# Side-chain swaps in a nanobody modelled against a bacterial PIN domain-containing protein

The target was a bacterial PIN domain-containing protein.

Target sequence: MRLVTEVVIDASALLAFLKGEERALNELEEILPKALISSVNFCEVATILGGLGMPKEIIEEVVEETVGKIVSFDDSQALIAADLRHLTKPYGLSLGDRACLALGLTYKLPVYTADKIWKKIDIDIPIELIR

Starting nanobody (numbered sequentially along the chain): DVQLVESGGGVVQPGGSLRLSCVASGYTFRPLSMGWYRQAPGKEREKVAHIKWDGSTTYADSAKGRFTISRDESKNTVYLQMNSLRPEDTAAYYCRALLFGDWQVYWGQGTLVTVSS

Folding the sequences together gives this model.
Amino acid sequence: MRLVTEVVIDASALLAFLKGEERALNELEEILPKALISSVNFCEVATILGGLGMPKEIIEEVVEETVGKIVSFDDSQALIAADLRHLTKPYGLSLGDRACLALGLTYKLPVYTADKIWKKIDIDIPIELIR
Amino acid sequence: DVQLVESGGGVVQPGGSLRLSCVASGYTFRPLSMGWYRQAPGKEREKVAHIKWDGSTTYADSAKGRFTISRDESKNTVYLQMNSLRPEDTAAYYCRALLFGDWQVYWGQGTLVTVSS
Repeated sequence: MRLVTEVVIDASALLAFLKGEERALNELEEILPKALISSVNFCEVATILGGLGMPKEIIEEVVEETVGKIVSFDDSQALIAADLRHLTKPYGLSLGDRACLALGLTYKLPVYTADKIWKKIDIDIPIELIR
Repeated sequence: DVQLVESGGGVVQPGGSLRLSCVASGYTFRPLSMGWYRQAPGKEREKVAHIKWDGSTTYADSAKGRFTISRDESKNTVYLQMNSLRPEDTAAYYCRALLFGDWQVYWGQGTLVTVSS
């Protein structure tokens, strides 16, 4: 199933926005209501916010009110993420990074990230860098 | 210090209207969401309306069609226009804010709305 004008966002981009970084605010404000985030990347964001003392209910509200949808990481995405190891290992991308890319590949959507290294990856979806 | 100050409550007859205001001050973070909750005597506090950072709004079923939340960002103020008021709308109305940055929930002290003949 495909939602209109959707994008995928990684944990780094969402965290930059949530921390109030000016570039992220300017570039993501109109995108985030249409953004999908993998449940793996949601876990990463929730981990950081929880470490700052935020209650679980508030973490959930913050993310759900900011992004368009949290998408479960399923078996099909897991196989795609496994396949991405060869392309991404030279650049140090984690499993969570590959889950994000797998979501983008699954829905054929552009992926937004704050990490410049992602632009070097030869992958069949657009990678957009927030600056 | 973050402060939320409600105003505009009062006594009104059924079918009447009131406009509540909530002025936010003392924060360095912009709101992720702001909204109105209410608590009638003997009842739990319940959501009435929210407005998100992107301008989208949500309403409790009891408020839909009668109440409108809006925001004036230049004044750091959120409004609740309440029309067609009913006795069951009698409650203390509280402003709530969730802010970027500190991710804390802030509450106002409340403003009383009484709907009676």

All structures and outcomes described here were computed, and none was measured experimentally.

## 1. K52A and V105Y

Swapping K52A in CDR2 and V105Y in CDR3 reduced predicted binding relative to the starting nanobody, which served as the template. K52 had rested against target E65, and V105 against target I58. The variant could not be placed reliably, so neither the shortened lysine nor the enlarged valine could be singled out.

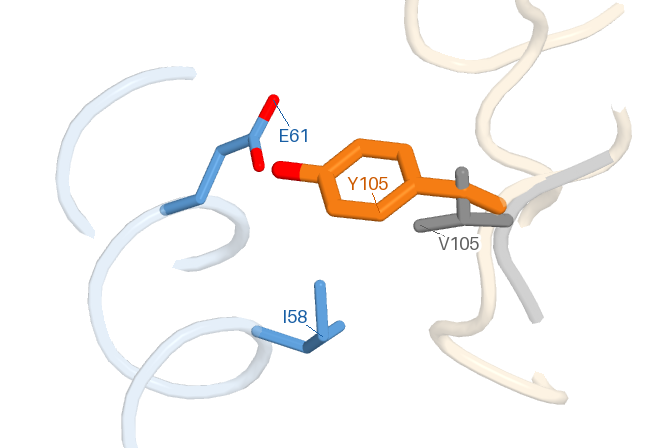
V105Y near target I58 and E61, with the variant overlaid on the template's pose (old side chain gray, new one orange, target residues blue). Throughout, dashed lines are the polar contacts of just the one model drawn; the description keeps to bonds found in a majority of the models.

## 2. R30Y and L98D

R30Y in CDR1 with L98D in CDR3 gave a large predicted loss. In the template, R30 formed a salt bridge with target E29 and L98 lay against target E61. No dependable pose emerged, but an aspartate beside that glutamate would be expected to repel it.

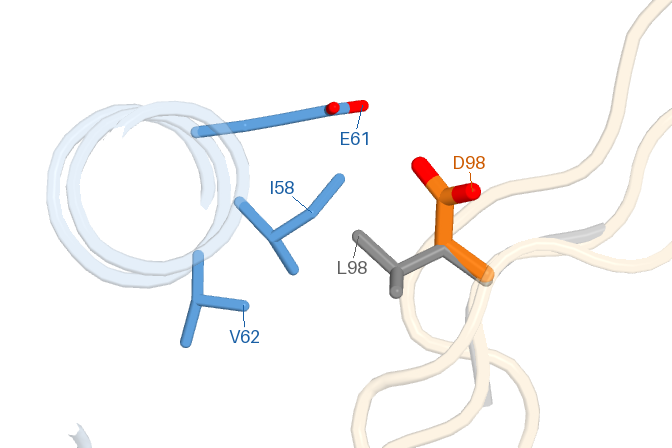
L98D near target I58, E61 and V62, with the variant overlaid on the template's pose.

## 3. R30Y and F100I

With R30Y and the CDR3 swap F100I, predicted binding was essentially unchanged. Y30 only grazed target E29. I100 kept the phenylalanine's contact with target F17 and added L18 and L25, while binder G101 gained a backbone-to-backbone hydrogen bond with target L18. Tolerance of R30Y here pointed to L98D as the likelier problem in variant 2.

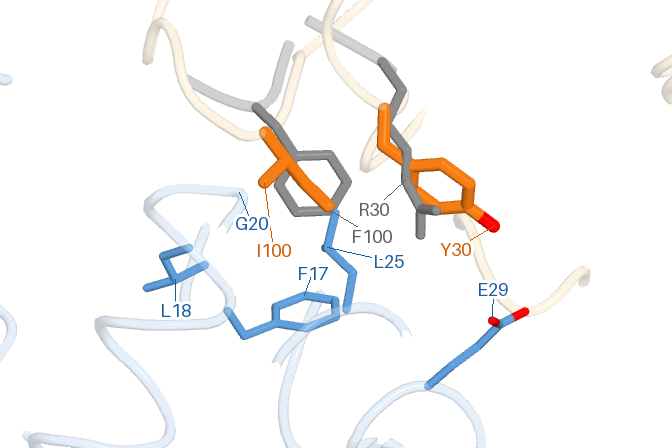
F100I and R30Y with target F17, L18, G20, L25 and E29.

## 4. L32D

The single CDR1 swap L32D made a poorer predicted binder. The leucine had packed against target V62, and with aspartate the pose became uncertain. Pressing a carboxylate against a hydrophobic helix face, close to acidic target E65, was probably costly.

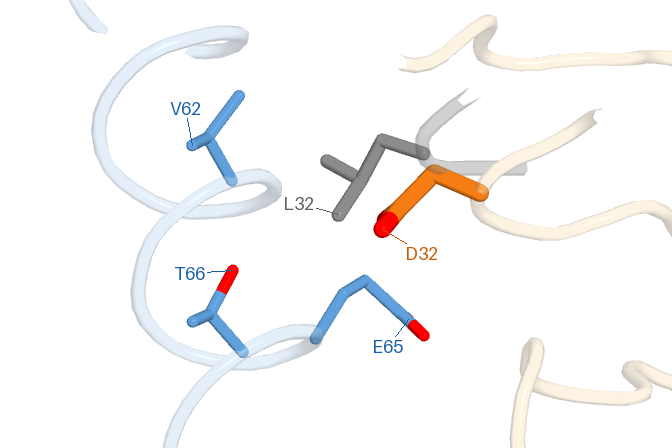
L32D with target V62, E65 and T66.

## 5. R30H

R30H left predicted binding about where it was. The salt bridge to target E29 disappeared, and histidine made no lasting contact in its place. That charge pair therefore seemed to contribute little in this template.

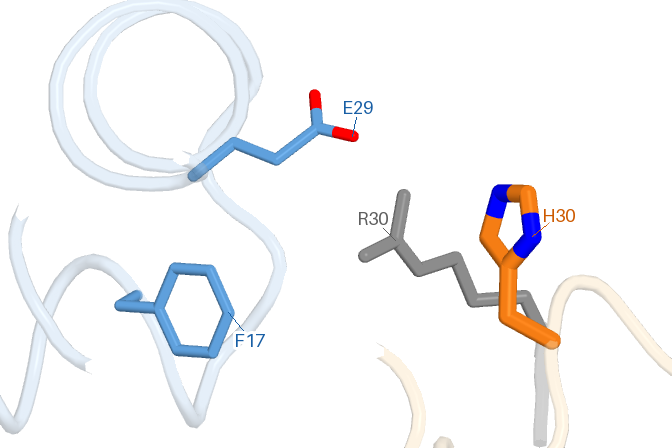
R30H with target F17 and E29.

## 6. L98D and F100W

The variant carrying L98D and F100W underperformed badly in silico. The original residues had touched target E61 and F17, respectively, and their replacements could not be located with confidence. A second large loss with L98D strengthened the case against an acid there, although the bulky tryptophan may have contributed.

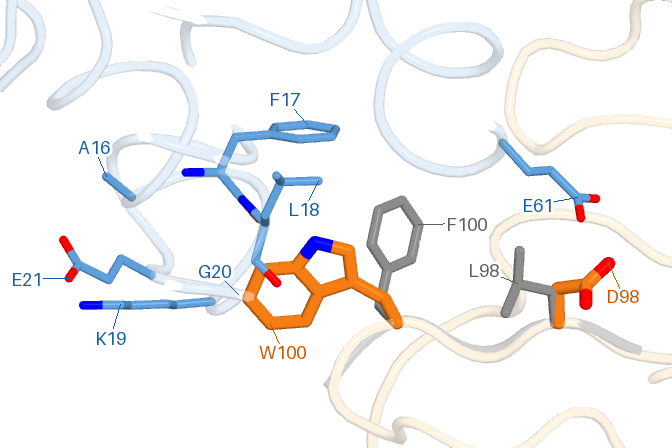
F100W and L98D near target A16 to E21 and E61, with the variant overlaid on the template's pose.

## 7. R96A and F100Y

Two CDR3 swaps, R96A and F100Y, produced no clear predicted change. Alanine gave up the salt bridge to target E61, while Y100 reached beyond target F17 to G20 and L25.

The pose shifted. Binder F29 and L32 met target L25 and L18, respectively, and binder Y37 hydrogen-bonded to E61. Meanwhile, binder W53 lost its hydrogen bond to the target E65 backbone, D54 left target P33, and L98 left target E61. Gains and losses may have cancelled.

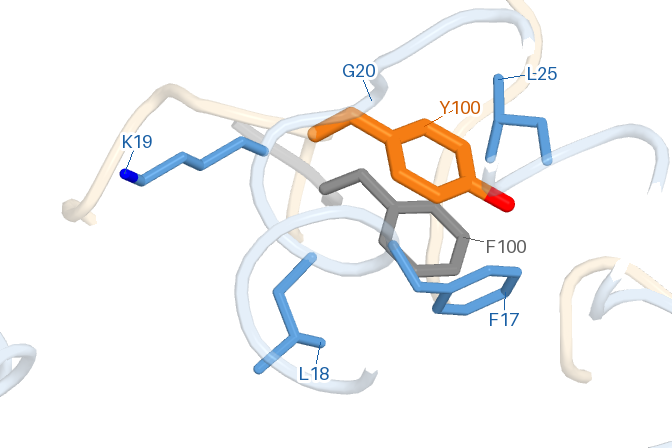
F100Y with target F17, L18, K19, G20 and L25.

## 8. K52S and F100R

K52S with F100R performed much like the template in silico. Serine replaced the lysine's packing on target E65 with a hydrogen bond. Binder H50 and S33 also engaged E65, and S33 hydrogen-bonded to target E61. However, R100 only brushed target F17 and E29, and binder W53 came away from target F17 and L32. The new polar contacts possibly offset the lost hydrophobic ones.

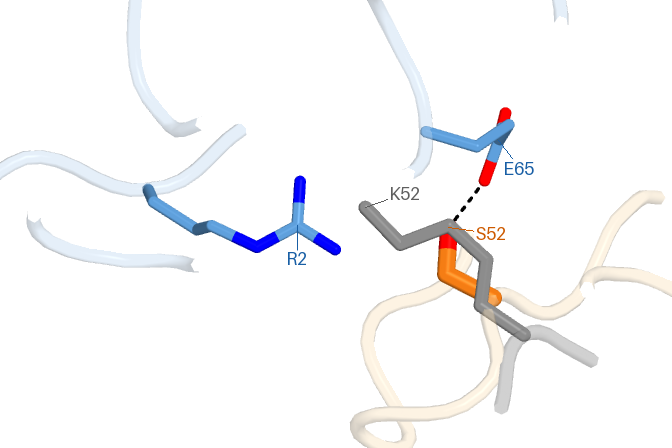
K52S with target R2 and E65.

## 9. H50Y and W103G

Predicted binding held steady with H50Y in CDR2 and W103G in CDR3. H50 had scarcely reached target E61, whereas Y50 packed against target E65 and hydrogen-bonded to it. Glycine surrendered the tryptophan's packing on target L18, M54 and V62, only skimming M54 and I58. Binder L98 gained contact with V62, and G101 bonded to L18 through the backbone. The large ring at 103 appeared replaceable, at least alongside Y50.

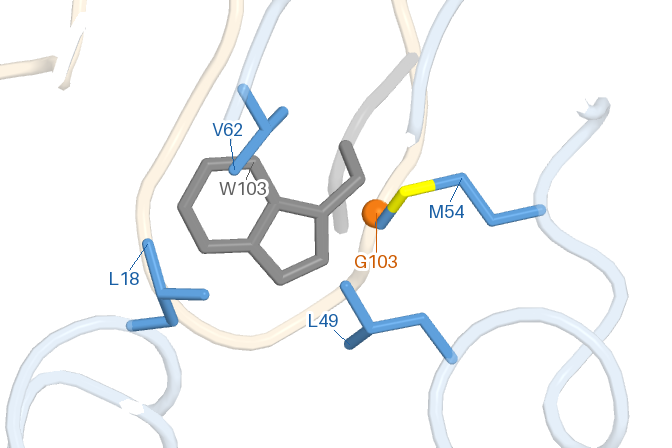
W103G with target L18, L49, M54 and V62.

## 10. F100Y

F100Y alone was a far better predicted binder and became the template. The ring still packed on target F17 and now also on L25, and the side chain hydrogen-bonded to the backbone of target F17 and G20. Binder S33 and H50 closed onto target E65, H50 with a hydrogen bond.

Tyrosine plausibly suited this spot because it offered a ring to the hydrophobic helix surface and a hydroxyl to exposed backbone beside it. Variant 7 had differed only by R96A, so losing R96 had evidently cancelled this benefit.

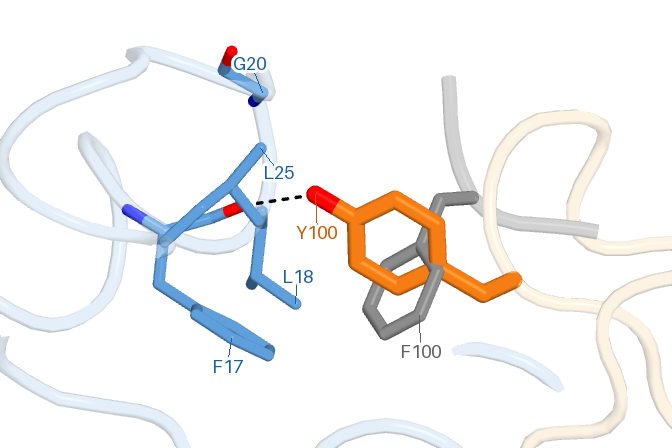
F100Y with target F17, L18, G20 and L25.

## 11. S33R and R96K

S33R in CDR1 together with R96K sharply reduced predicted binding. S33 had sat against target E65, and R96 had paired with target E61. The variant had no trustworthy pose, despite offering positive charges to both glutamates. Arginine may have crowded the serine's site, or lysine may have failed to reproduce the salt bridge's geometry.

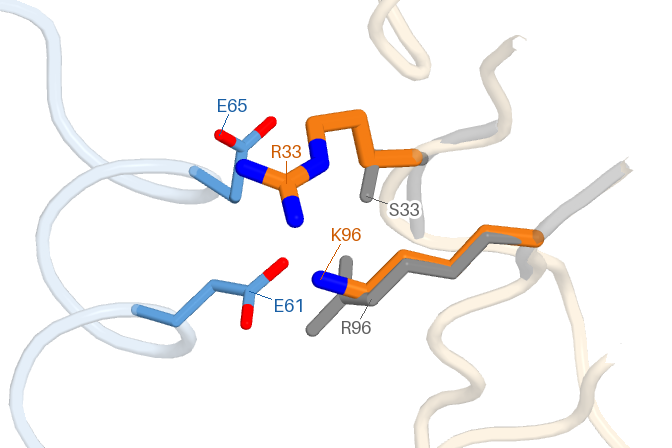
S33R and R96K near target E61 and E65, with the variant overlaid on the template's pose.

## 12. L32A and K52L

A large predicted loss followed L32A and K52L. Binder L32 had covered target V62, E65 and T66, whereas alanine made no persistent contact. Binder L52 still touched E65 but lacked the lysine's charge and its hydrogen bond to the target E64 backbone.

Binder S33 and H50 stopped packing on E65, and W53 lost its hydrogen bond there. A new bond from binder W103 to the target L18 backbone apparently could not compensate for the looser grip on this helix.

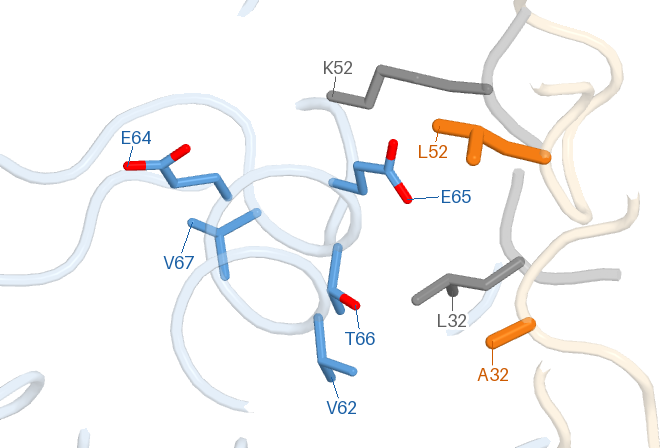
K52L and L32A with target V62, E64, E65, T66 and V67.

## 13. R30I and Y100L

R30I with Y100L made a much poorer predicted binder. I30 lost the salt bridge to target E29 and hardly touched target L25. L100 packed on target F17 and L18 but had no hydroxyl for the backbone hydrogen bonds. Binder H50 left target E65, and W103 exchanged target V62 for K19, L49 and the L18 backbone. Since R30 had been dispensable earlier, losing tyrosine was the likelier cause.

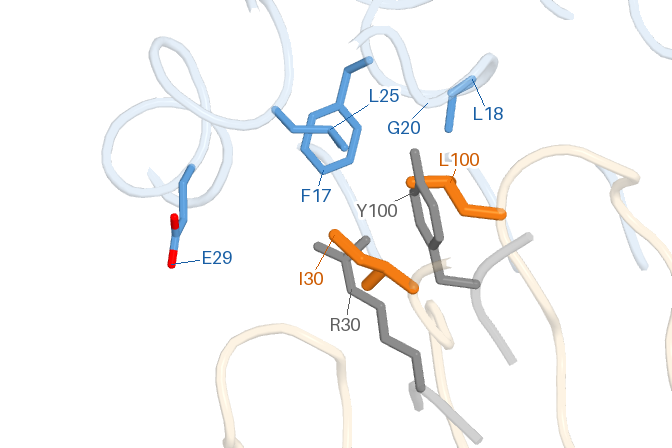
Y100L and R30I with target F17, L18, G20, L25 and E29.

## 14. L32F and T58V

Combining L32F with the CDR2 swap T58V improved predicted binding, and both were carried into the template. F32 kept the leucine's contacts with target V62 and E65, though not T66. Binder Y100 gained packing on target G20, while S33 lost it on E65. Neither residue at binder position 58 touched the target consistently. A larger hydrophobic face against V62 may have helped, but the contacts did not clearly explain the gain.

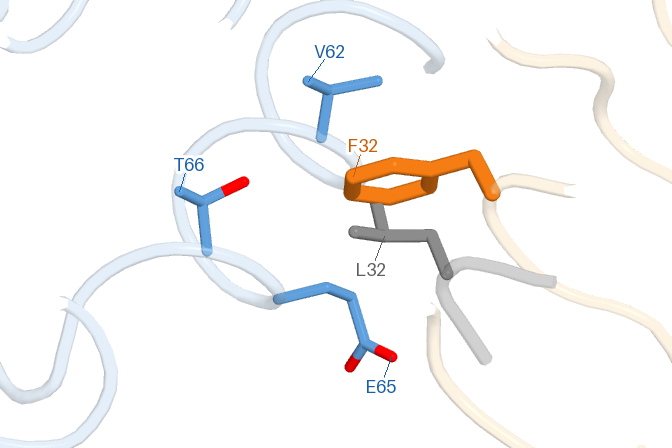
L32F with target V62, E65 and T66.

## 15. W53F

The CDR2 swap W53F underperformed the template in silico. Phenylalanine retained packing on target F17, E29, P33 and T66, but lost target L32 and the hydrogen bond to the E65 backbone. Binder Y100 also lost its bond to the F17 backbone. The site seemed to use both the breadth of the indole and its NH donor.

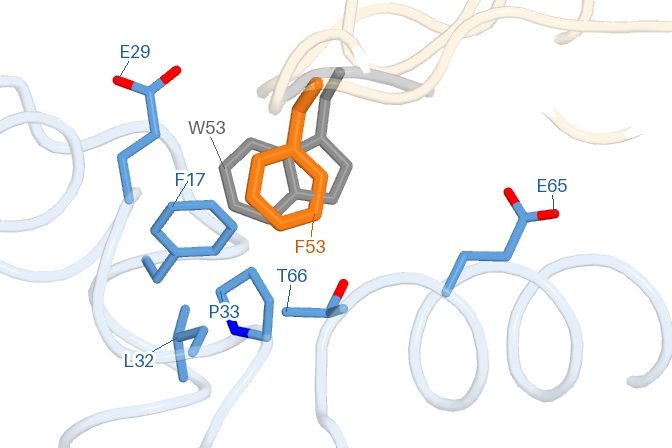
W53F with target F17, E29, L32, P33, E65 and T66.

## 16. L98I and W103S

L98I with W103S yielded a predicted gain, and this variant became the template. I98 packed on target V62, a better chemical match than the leucine's partner, E61. S103 gave up target L18 and V62, kept M54, and both packed on target L52 and hydrogen-bonded to its backbone.

Binder F32 and Y100 now reached target L18, and F29 met L25, although F32 left E65 and Y100 lost its bond to the F17 backbone. Removing the tryptophan may have let other rings settle closer, but neither swap was tested alone.

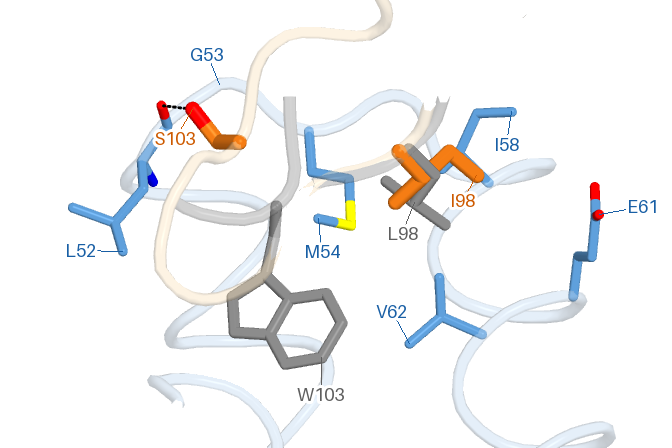
W103S and L98I near target L52, G53, M54, I58, E61 and V62, with the preceding binder overlaid on the variant's pose.

## 17. Y100L and S103Y

Predicted binding was reduced by Y100L with S103Y. L100 kept target F17 and L18 but lost G20 and L25. Y103 spread across target L18, K19, L49, L52 and M54, without the serine's backbone hydrogen bond. Binder F32 regained target E65, while F29 left L25. Broader packing at 103 did not appear to repay these losses.

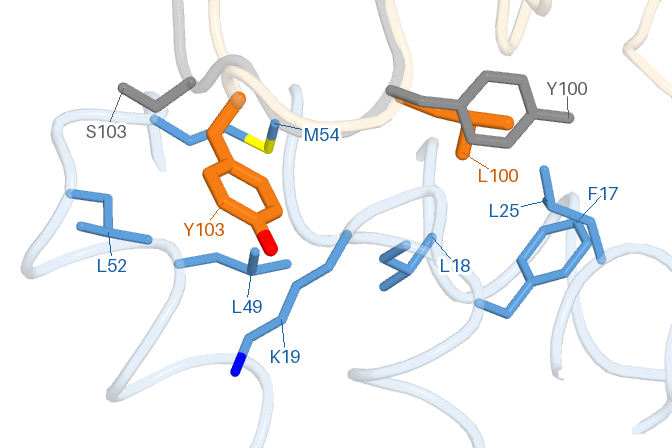
S103Y and Y100L with target F17, L18, K19, L25, L49, L52 and M54.

## 18. The final design

Variant 16 was the best overall and a far better predicted binder than the starting nanobody, with a confidently modelled interface. It carried L32F, T58V, L98I, F100Y and W103S.

Final sequence: DVQLVESGGGVVQPGGSLRLSCVASGYTFRPFSMGWYRQAPGKEREKVAHIKWDGSTVYADSAKGRFTISRDESKNTVYLQMNSLRPEDTAAYYCRAILYGDSQVYWGQGTLVTVSS

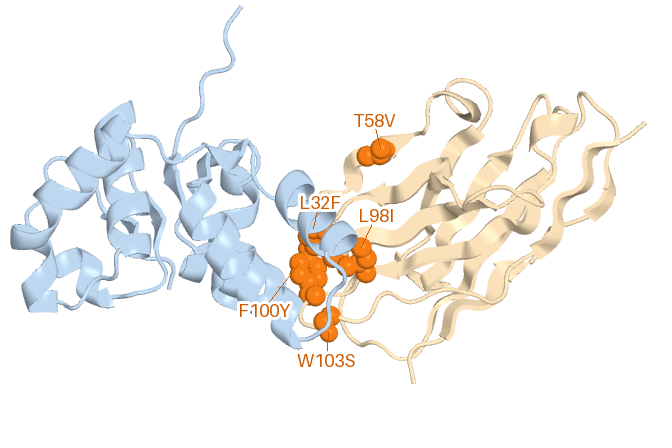
The whole final complex, with the target pale blue, the binder pale orange and side chains that differ from the start as orange spheres.

## 19. What the predictions favored

The predictions favored aromatic and aliphatic side chains on the target's hydrophobic helix surfaces. Binder Y100, the only swap to give a gain alone, covered target F17, L18, G20 and L25. W53 spanned target F17, L32, P33 and T66 and hydrogen-bonded to the E65 backbone. F32 and I98 shared target V62, and V105 covered I58. At 103, a small serine bonding to the target L52 backbone accompanied a gain.

Polar partners met the target's glutamates: binder R96 and framework K47 at E61, and H50 and K52 at E65. The arginine at 96 appeared valuable, whereas the R30 salt bridge to target E29 seemed optional.

The predictions disfavored aspartate at binder position 32 and phenylalanine at 53. On the evidence of paired swaps, they also argued against aspartate at 98, alanine at 32, leucine in place of Y100, and S33R combined with R96K.